# Fitting a nanobody to a DNA-entry nuclease

This site on the DNA-entry nuclease from Bacillales posed a problem of mixed chemistry: tyrosines and leucines lay among acidic and basic side chains. A binder had to cover nonpolar surface without stranding polar groups away from water.

Target sequence: MEVQYDMQGRMKYHPDYHPNHKKPYTTKELAYICKYYGFGKVKGIALSLGRTETTIRQLVNALRKNGTFEKYKAMRDE

Starting nanobody (VHH): QVQLQESGGGLVQAGGSLRLSCAASGSTSSILGMGWYRQAPGKQREFVAISFDERLNYAGSVKGRFTISRDNAKNTVYLQMNSLEPEDTAVYYCNVVTLSRQYWGQGTQVTVSA

In silico complex, binder last:
């Protein structure tokens, strides 16, 4: 399967690069995403989790829409 | 605070193997991920592999040749590098991800001669 990129230069889904695609997120993964999310940070988050940047952005948008983003962002490692 | 101690770099001929280690100490209960990035001269730092919350990810260029493993009892991550190529020559940096921040090792030089 050939590596492909979207118009913004983001890698599209590829099974060899995104092994966790469509797997459920753990609570720790959600907290990590929401705490680290920001300008220029999504590529690193995506690489850490083995998911696409597009998937991470879509998840954050959904968490903001359903009102849980700030809950995960404030989560402590206690 | 998390402190990192890297080891295992060096000079090897093409086709050879090296094993990198990174031991974390200090406030290690908050560690979510441990992995490796590398930087070749004149290039930007690039992702190599990570073990994050029991899930693994590899850069495509190393998949099948490199194996990441993690000993949680020792808070240590290993990178077994097989079938090394001159293009693998770089400084390899340990990366540790906690819920609040990332930590980076000092880097260890890996040089693969033709």
């Amino acid at each position: 399967m050939e590596v492909q990129y979207d118009m913004q230069g983001r890698m599209k889904y590829h099974p060899d690069y995104h092994p966790n695609h469509k797997k459920p997120y753990t609570t720790k993964e959600l907290a990590y995403i929401c705490k680290y999310y920001g300008f220029g940070k999504v590529k690193g988050i995506a690489l850490s989790l083995g998911r696409t940047e597009t998937t991470i952005r879509q998840l954050v948008n959904a968490l903001r829409k359903n009102g849980t983003f700030e809950k995960y962002k404030a989560m402590r490692d206690e | 605070q998390v402190q990192l101690q890297e080891s295992g770099g060096g000079l090897v001929q093409a086709g050879g193997s090296l094993r990198l280690s990174c031991a974390a100490s200090g406030s290690t209960s908050s560690i979510l991920g441990m992995g490796w990035y590398r930087q070749a001269p004149g290039k930007q730092r690039e992702f190599v592999a990570i073990s994050f919350d029991e899930r693994l990810n590899y850069a495509g260029s190393v998949k099948g040749r490199f194996t990441i493993s993690r000993d949680n009892a020792k808070n240590t991550v290993y990178l077994q590098m097989n079938s090394l190529e001159p293009e693998d020559t770089a400084v390899y940096y340990c990366n540790v991800v906690t819920l609040s921040r990332q930590y980076w090792g000092q880097g260890t030089q890996v040089t693969v001669s033709a």

All structures and outcomes were computed, and none was checked by experiment. Numbering ran sequentially along each chain, not by an antibody scheme. Each variant was made from the best design so far, called the baseline, and compared with it.

## CDR2 and the target's loop

R55F/Q102A changed two binder loops. In CDR2, Arg55 had formed a salt bridge with target Glu29 and a hydrogen bond to the Pro24 backbone; in CDR3, Gln102 had touched target Tyr36. Predicted affinity decreased sharply, and no reliable complex emerged. Losing arginine's polar bonds was a plausible cause, though neither substitution was isolated.

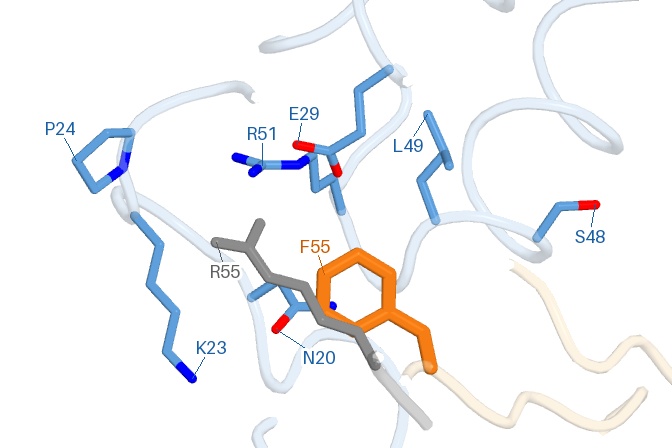
R55F, old side chain gray and new orange, with target residues including Pro24 and Glu29 in blue. The close-ups each come from a single predicted structure, whose polar contacts are dashed; a bond that most other predictions lack is treated as absent in the text.

R55L/N57F replaced the same arginine along with Asn57, which had rested against target Pro19 and Gly50 and hydrogen-bonded to the Leu47 backbone. A large predicted loss followed, with the binder's placement uncertain. Neither new side chain could supply hydrogen bonds.

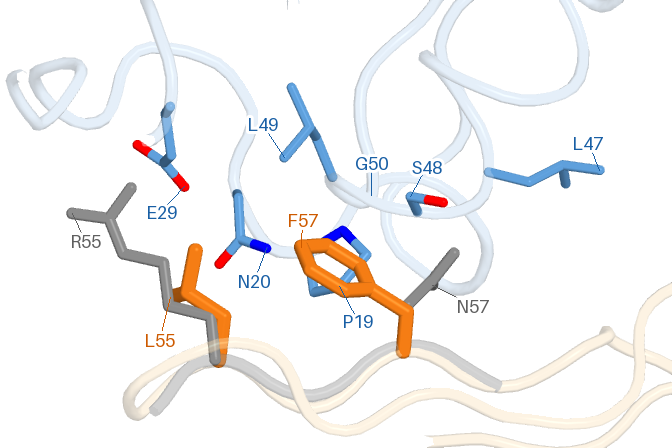
R55L/N57F overlaid on the earlier pose, near target Pro19, Glu29 and Leu47.

N57L changed that asparagine alone. It was expected to reduce affinity greatly, and the model could not position the binder reliably. Because leucine is similar in size, polarity probably mattered here.

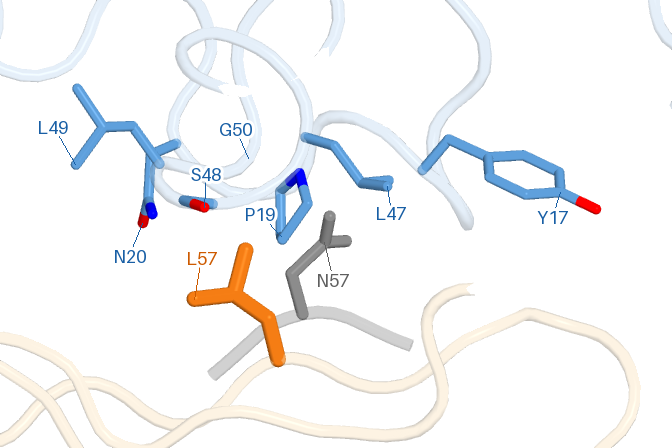
N57L beside target Pro19, Leu47 and Gly50.

R55G/Q102D again replaced the partners of target Glu29 and Tyr36. Predicted affinity fell steeply, leaving no trustworthy structure. Arg55 looked increasingly important, although each replacement had come with a second substitution.

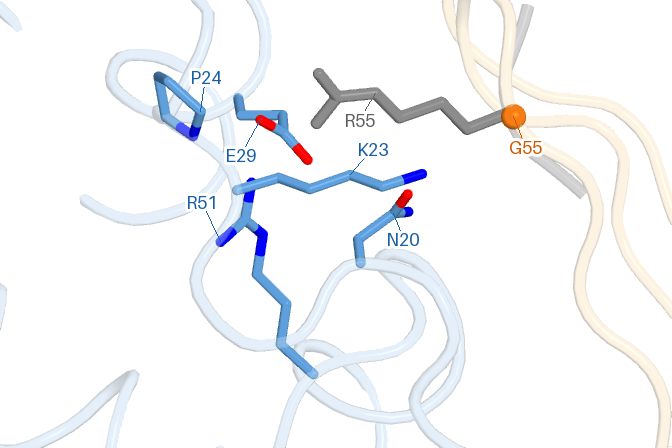
R55G near target Asn20, Pro24 and Glu29.

## Around the target's Lys28 helix

L32F/L99F enlarged two binder leucines: Leu32 in CDR1 had touched target Lys28, and Leu99 in CDR3 had met target Ala31, Tyr32, Lys35 and Asp77. By the model, this variant was far less likely to bind. Both rings found contacts, but binder Asn57 left target Pro19 and switched backbone partners, suggesting that added bulk had shifted the fit.

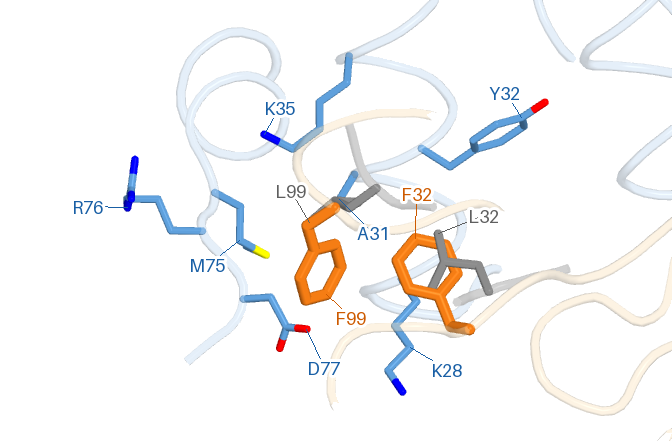
L32F/L99F among target Lys28, Ala31, Tyr32 and Asp77.

F52Y added a hydroxyl to a CDR2 ring lying against target Glu29, Tyr32, Ser48 and Leu49. The result was a predicted loss. The tyrosine hydrogen-bonded to the backbone of target Lys28, but binder Arg55 and Leu99 lost some packing. Accommodating the hydroxyl may have cost more than its bond returned.

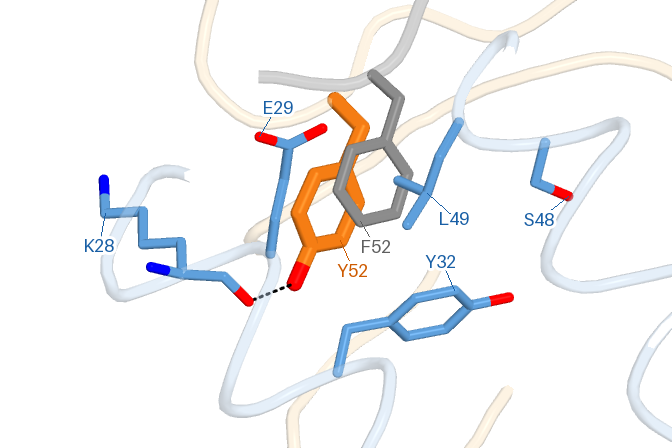
F52Y against target Lys28, Glu29, Tyr32 and Leu49.

D53R reversed the charge of a CDR2 aspartate hydrogen-bonded to target Thr26. Predicted affinity decreased greatly, and the binding geometry became uncertain. Repulsion from nearby target Lys28 was one plausible explanation.

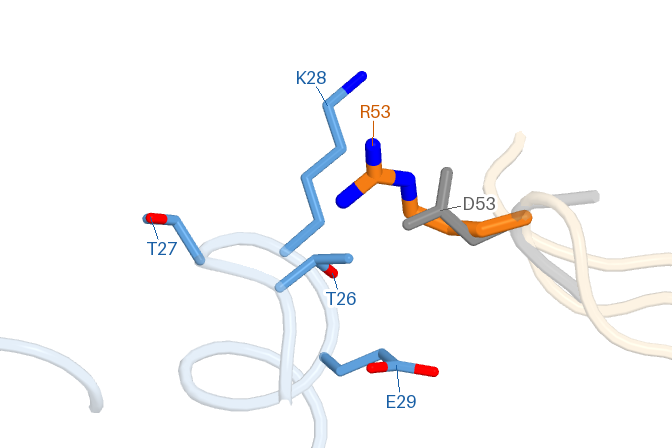
D53R overlaid on the earlier pose, near target Thr26 and Lys28.

L32Y replaced the binder leucine touching target Lys28. Predicted affinity was essentially unchanged, so the baseline stayed. The tyrosine kept that contact, suggesting room for a ring and pointing to L99F as the likelier problem in L32F/L99F.

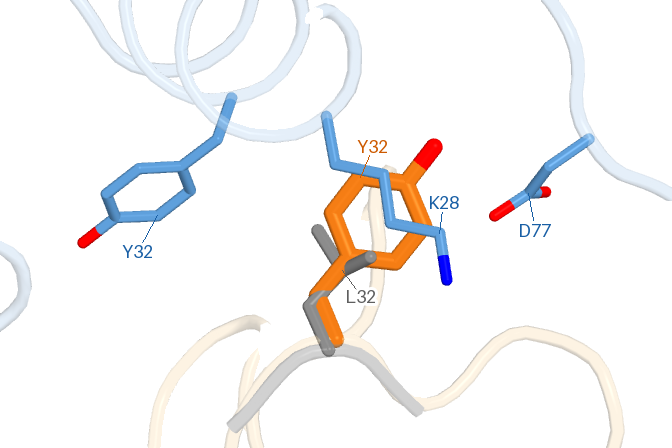
Binder substitution L32Y near target Lys28, Tyr32 and Asp77.

## The surface around target Pro19 and Ser48

I50Y/N57S changed CDR2's Ile50, which had touched target Ser48, and the asparagine bonded to target Leu47. Predicted affinity increased, and this variant became the baseline. Tyr50 still met target Ser48, and Ser57 kept the backbone bond, consistent with a small polar residue suiting that position. Binder Asp53 exchanged its bond to target Thr26 for a salt bridge with Lys28. Neither substitution could be credited alone.

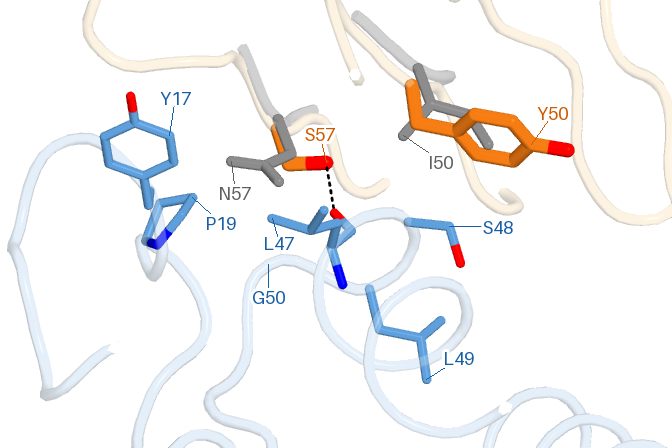
I50Y/N57S beside target Pro19, Leu47 and Ser48.

L56I/R101N altered CDR2's Leu56, which had only grazed target Pro19 and Asn20, and CDR3's Arg101, whose backbone bonded to target Tyr36. Predicted affinity held about level, and the pair was not kept. Ile56 remained peripheral and Asn101 preserved the backbone bond, so these side chains probably contributed little.

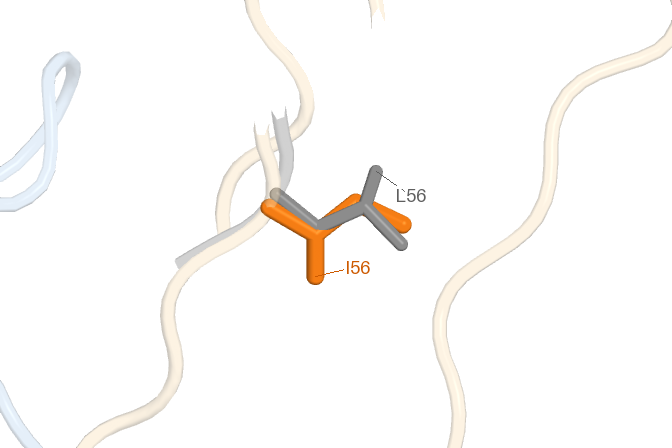
L56I, with no target residue close enough to be drawn.

## CDR3 and the target's tail

L99E put an acid in place of the leucine that now contacted target Ala31, Lys35, Met75, Arg76 and Asp77. A large predicted loss resulted, without a dependable structure. The carboxylate probably suited neither nonpolar packing nor the neighbouring target Asp77.

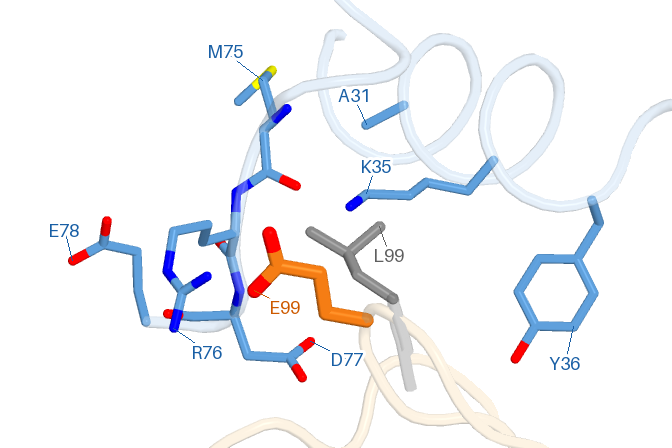
L99E overlaid on the earlier pose, near target Ala31, Met75 and Asp77.

L99R placed the opposite charge at that position. This was also expected to reduce affinity greatly. Arginine bonded to the backbone of target Arg76 but abandoned Ala31, Lys35 and Met75, suggesting that leucine's value lay in bridging helix and tail.

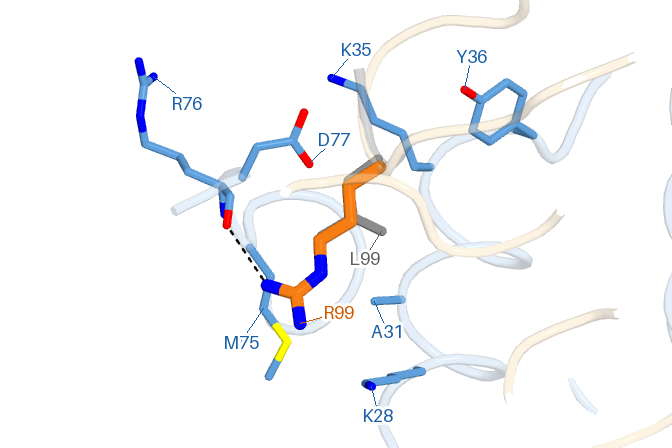
L99R among target Ala31, Lys35, Arg76 and Asp77.

## Across the site, from target Tyr17 to Asp77

A59Y enlarged a CDR2 alanine that had scarcely reached target Tyr17. It brought a predicted gain and joined the baseline. The new ring packed against that tyrosine, probably covering surface beyond a methyl group's reach.

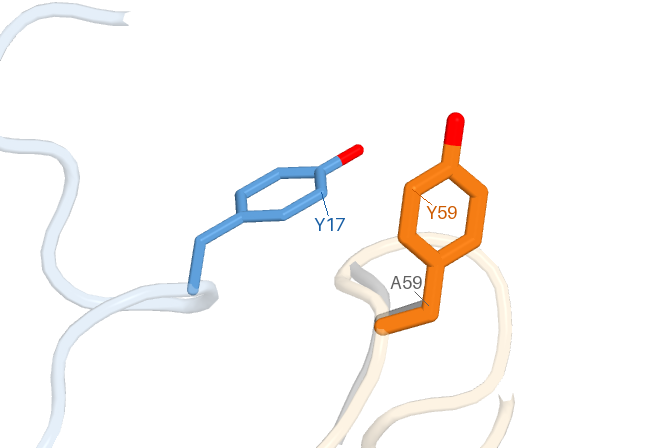
A59Y beside target Tyr17.

S30E/D53R changed CDR1's Ser30, which had touched target Asp77, and the aspartate now paired with target Lys28. The model rated binding far less likely and settled on no clear arrangement. Both substitutions could have brought like charges together, and D53R had already been unfavorable alone.

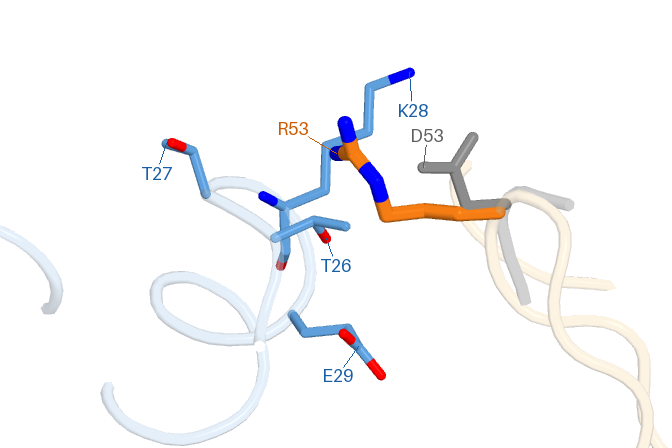
D53R superimposed on the earlier pose, beside target Thr26, Lys28 and Glu29.

R55K/L99T replaced the arginine paired with target Glu29 and the leucine between helix and tail. Predicted affinity decreased sharply. Lys55 retained the salt bridge and backbone bond, whereas Thr99 touched only target Asp77, and binder Asp53 lost its salt bridge. Reduced packing at position 99 seemed a likely contributor, but lysine could not be cleared.

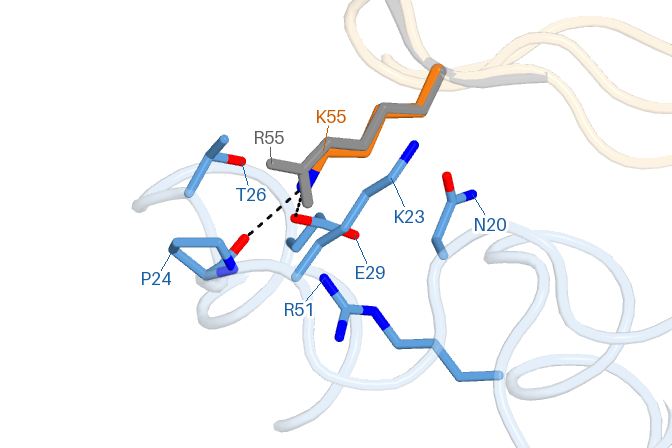
R55K near target Asn20, Pro24 and Glu29.

D53E/V97G lengthened the acid paired with target Lys28 and removed a CDR3 side chain resting on target Tyr32. The pair was expected to enhance affinity and was carried forward. Glu53 hydrogen-bonded to target Thr26 and packed against Lys28 without the salt bridge. Gly97 hardly reached target Tyr32, which gained a hydrogen bond from binder Gln102. Either longer reach or a rearranged CDR3 might have helped.

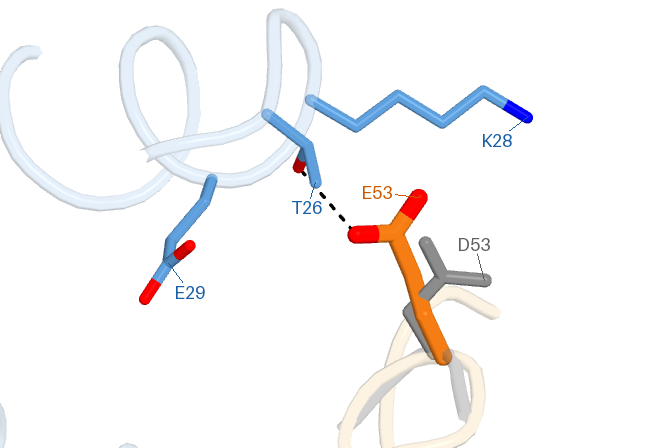
D53E beside target Thr26, Lys28 and Glu29.

F52M/Y58Q removed two CDR2 rings: Phe52 had contacted target Lys28, Glu29, Tyr32 and Leu49, while Tyr58 had skimmed target Asp16 and Tyr17. The predicted loss was large. Met52 kept the same neighbours, but binder Glu53 lost its bond to target Thr26. A flexible chain perhaps substituted poorly for the flat ring, although Y58Q could also have contributed.

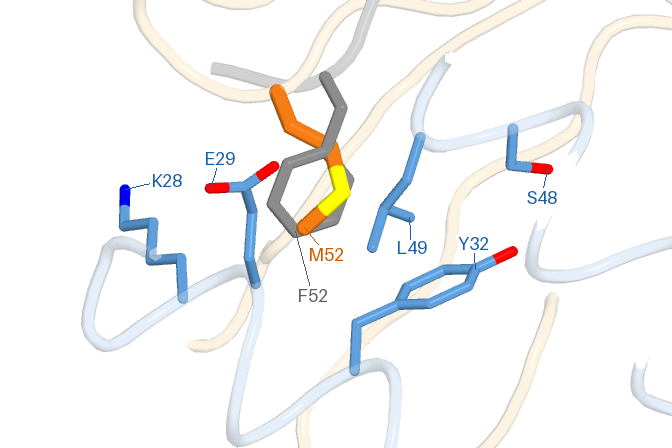
F52M among target Lys28, Glu29, Tyr32 and Leu49.

Y59A took away the binder ring lying against target Tyr17. Predicted affinity decreased, so tyrosine stayed. Alanine made only marginal contact, and binder Leu56 lost a backbone bond to target Asn20. This reversal supported the earlier inference that the ring supplied useful packing.

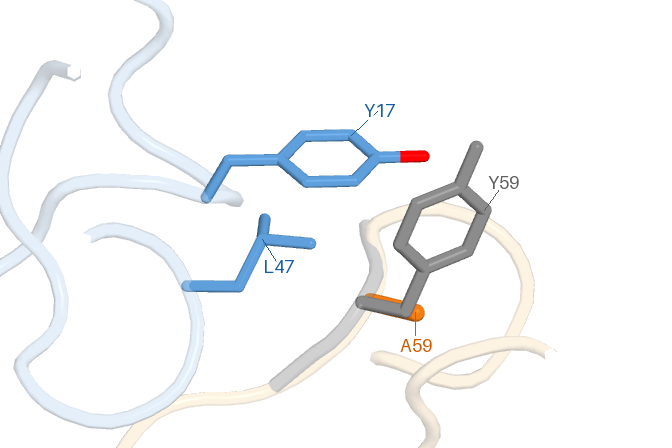
Y59A near target Tyr17 and Leu47.

## The interface as a whole

The best design carried I50Y/D53E/N57S/A59Y/V97G, with a confidently modelled interface and a large predicted gain over the start.

Its sequence: QVQLQESGGGLVQAGGSLRLSCAASGSTSSILGMGWYRQAPGKQREFVAYSFEERLSYYGSVKGRFTISRDNAKNTVYLQMNSLEPEDTAVYYCNVGTLSRQYWGQGTQVTVSA

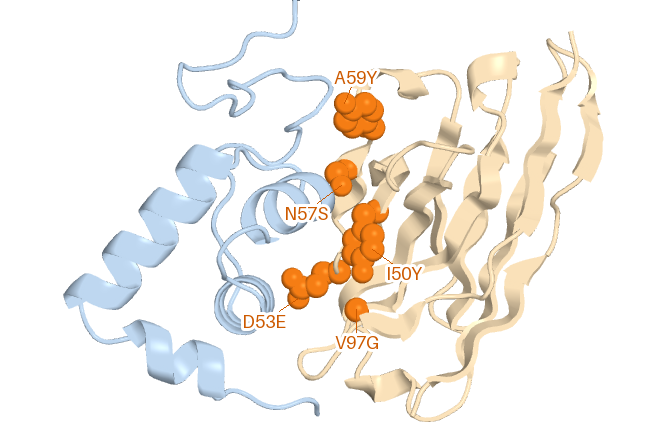
The final complex, target pale blue and binder pale orange, with side chains that differ from the start as orange spheres.

The predictions favored a binder whose CDR2 combined rings with well-placed polar groups. Phenylalanine suited position 52 against the target's helices, and tyrosine suited 59 beside target Tyr17. The preferred polar set was an acid at 53 near target Thr26 and Lys28, arginine at 55 facing target Glu29, and a small hydrogen-bonding residue at 57. In CDR3, leucine at 99 best joined the target's helix and tail. Binder Tyr50, Ser57, Glu53 and Gly97 were supported only as members of pairs, while positions 32, 56 and 101 tolerated some change.

The predictions argued against arginine at 53, hydrophobic residues at 57, charge at 99 and a hydroxyl on the ring at 52. Less directly, they disfavored replacing Arg55 or resizing Leu99.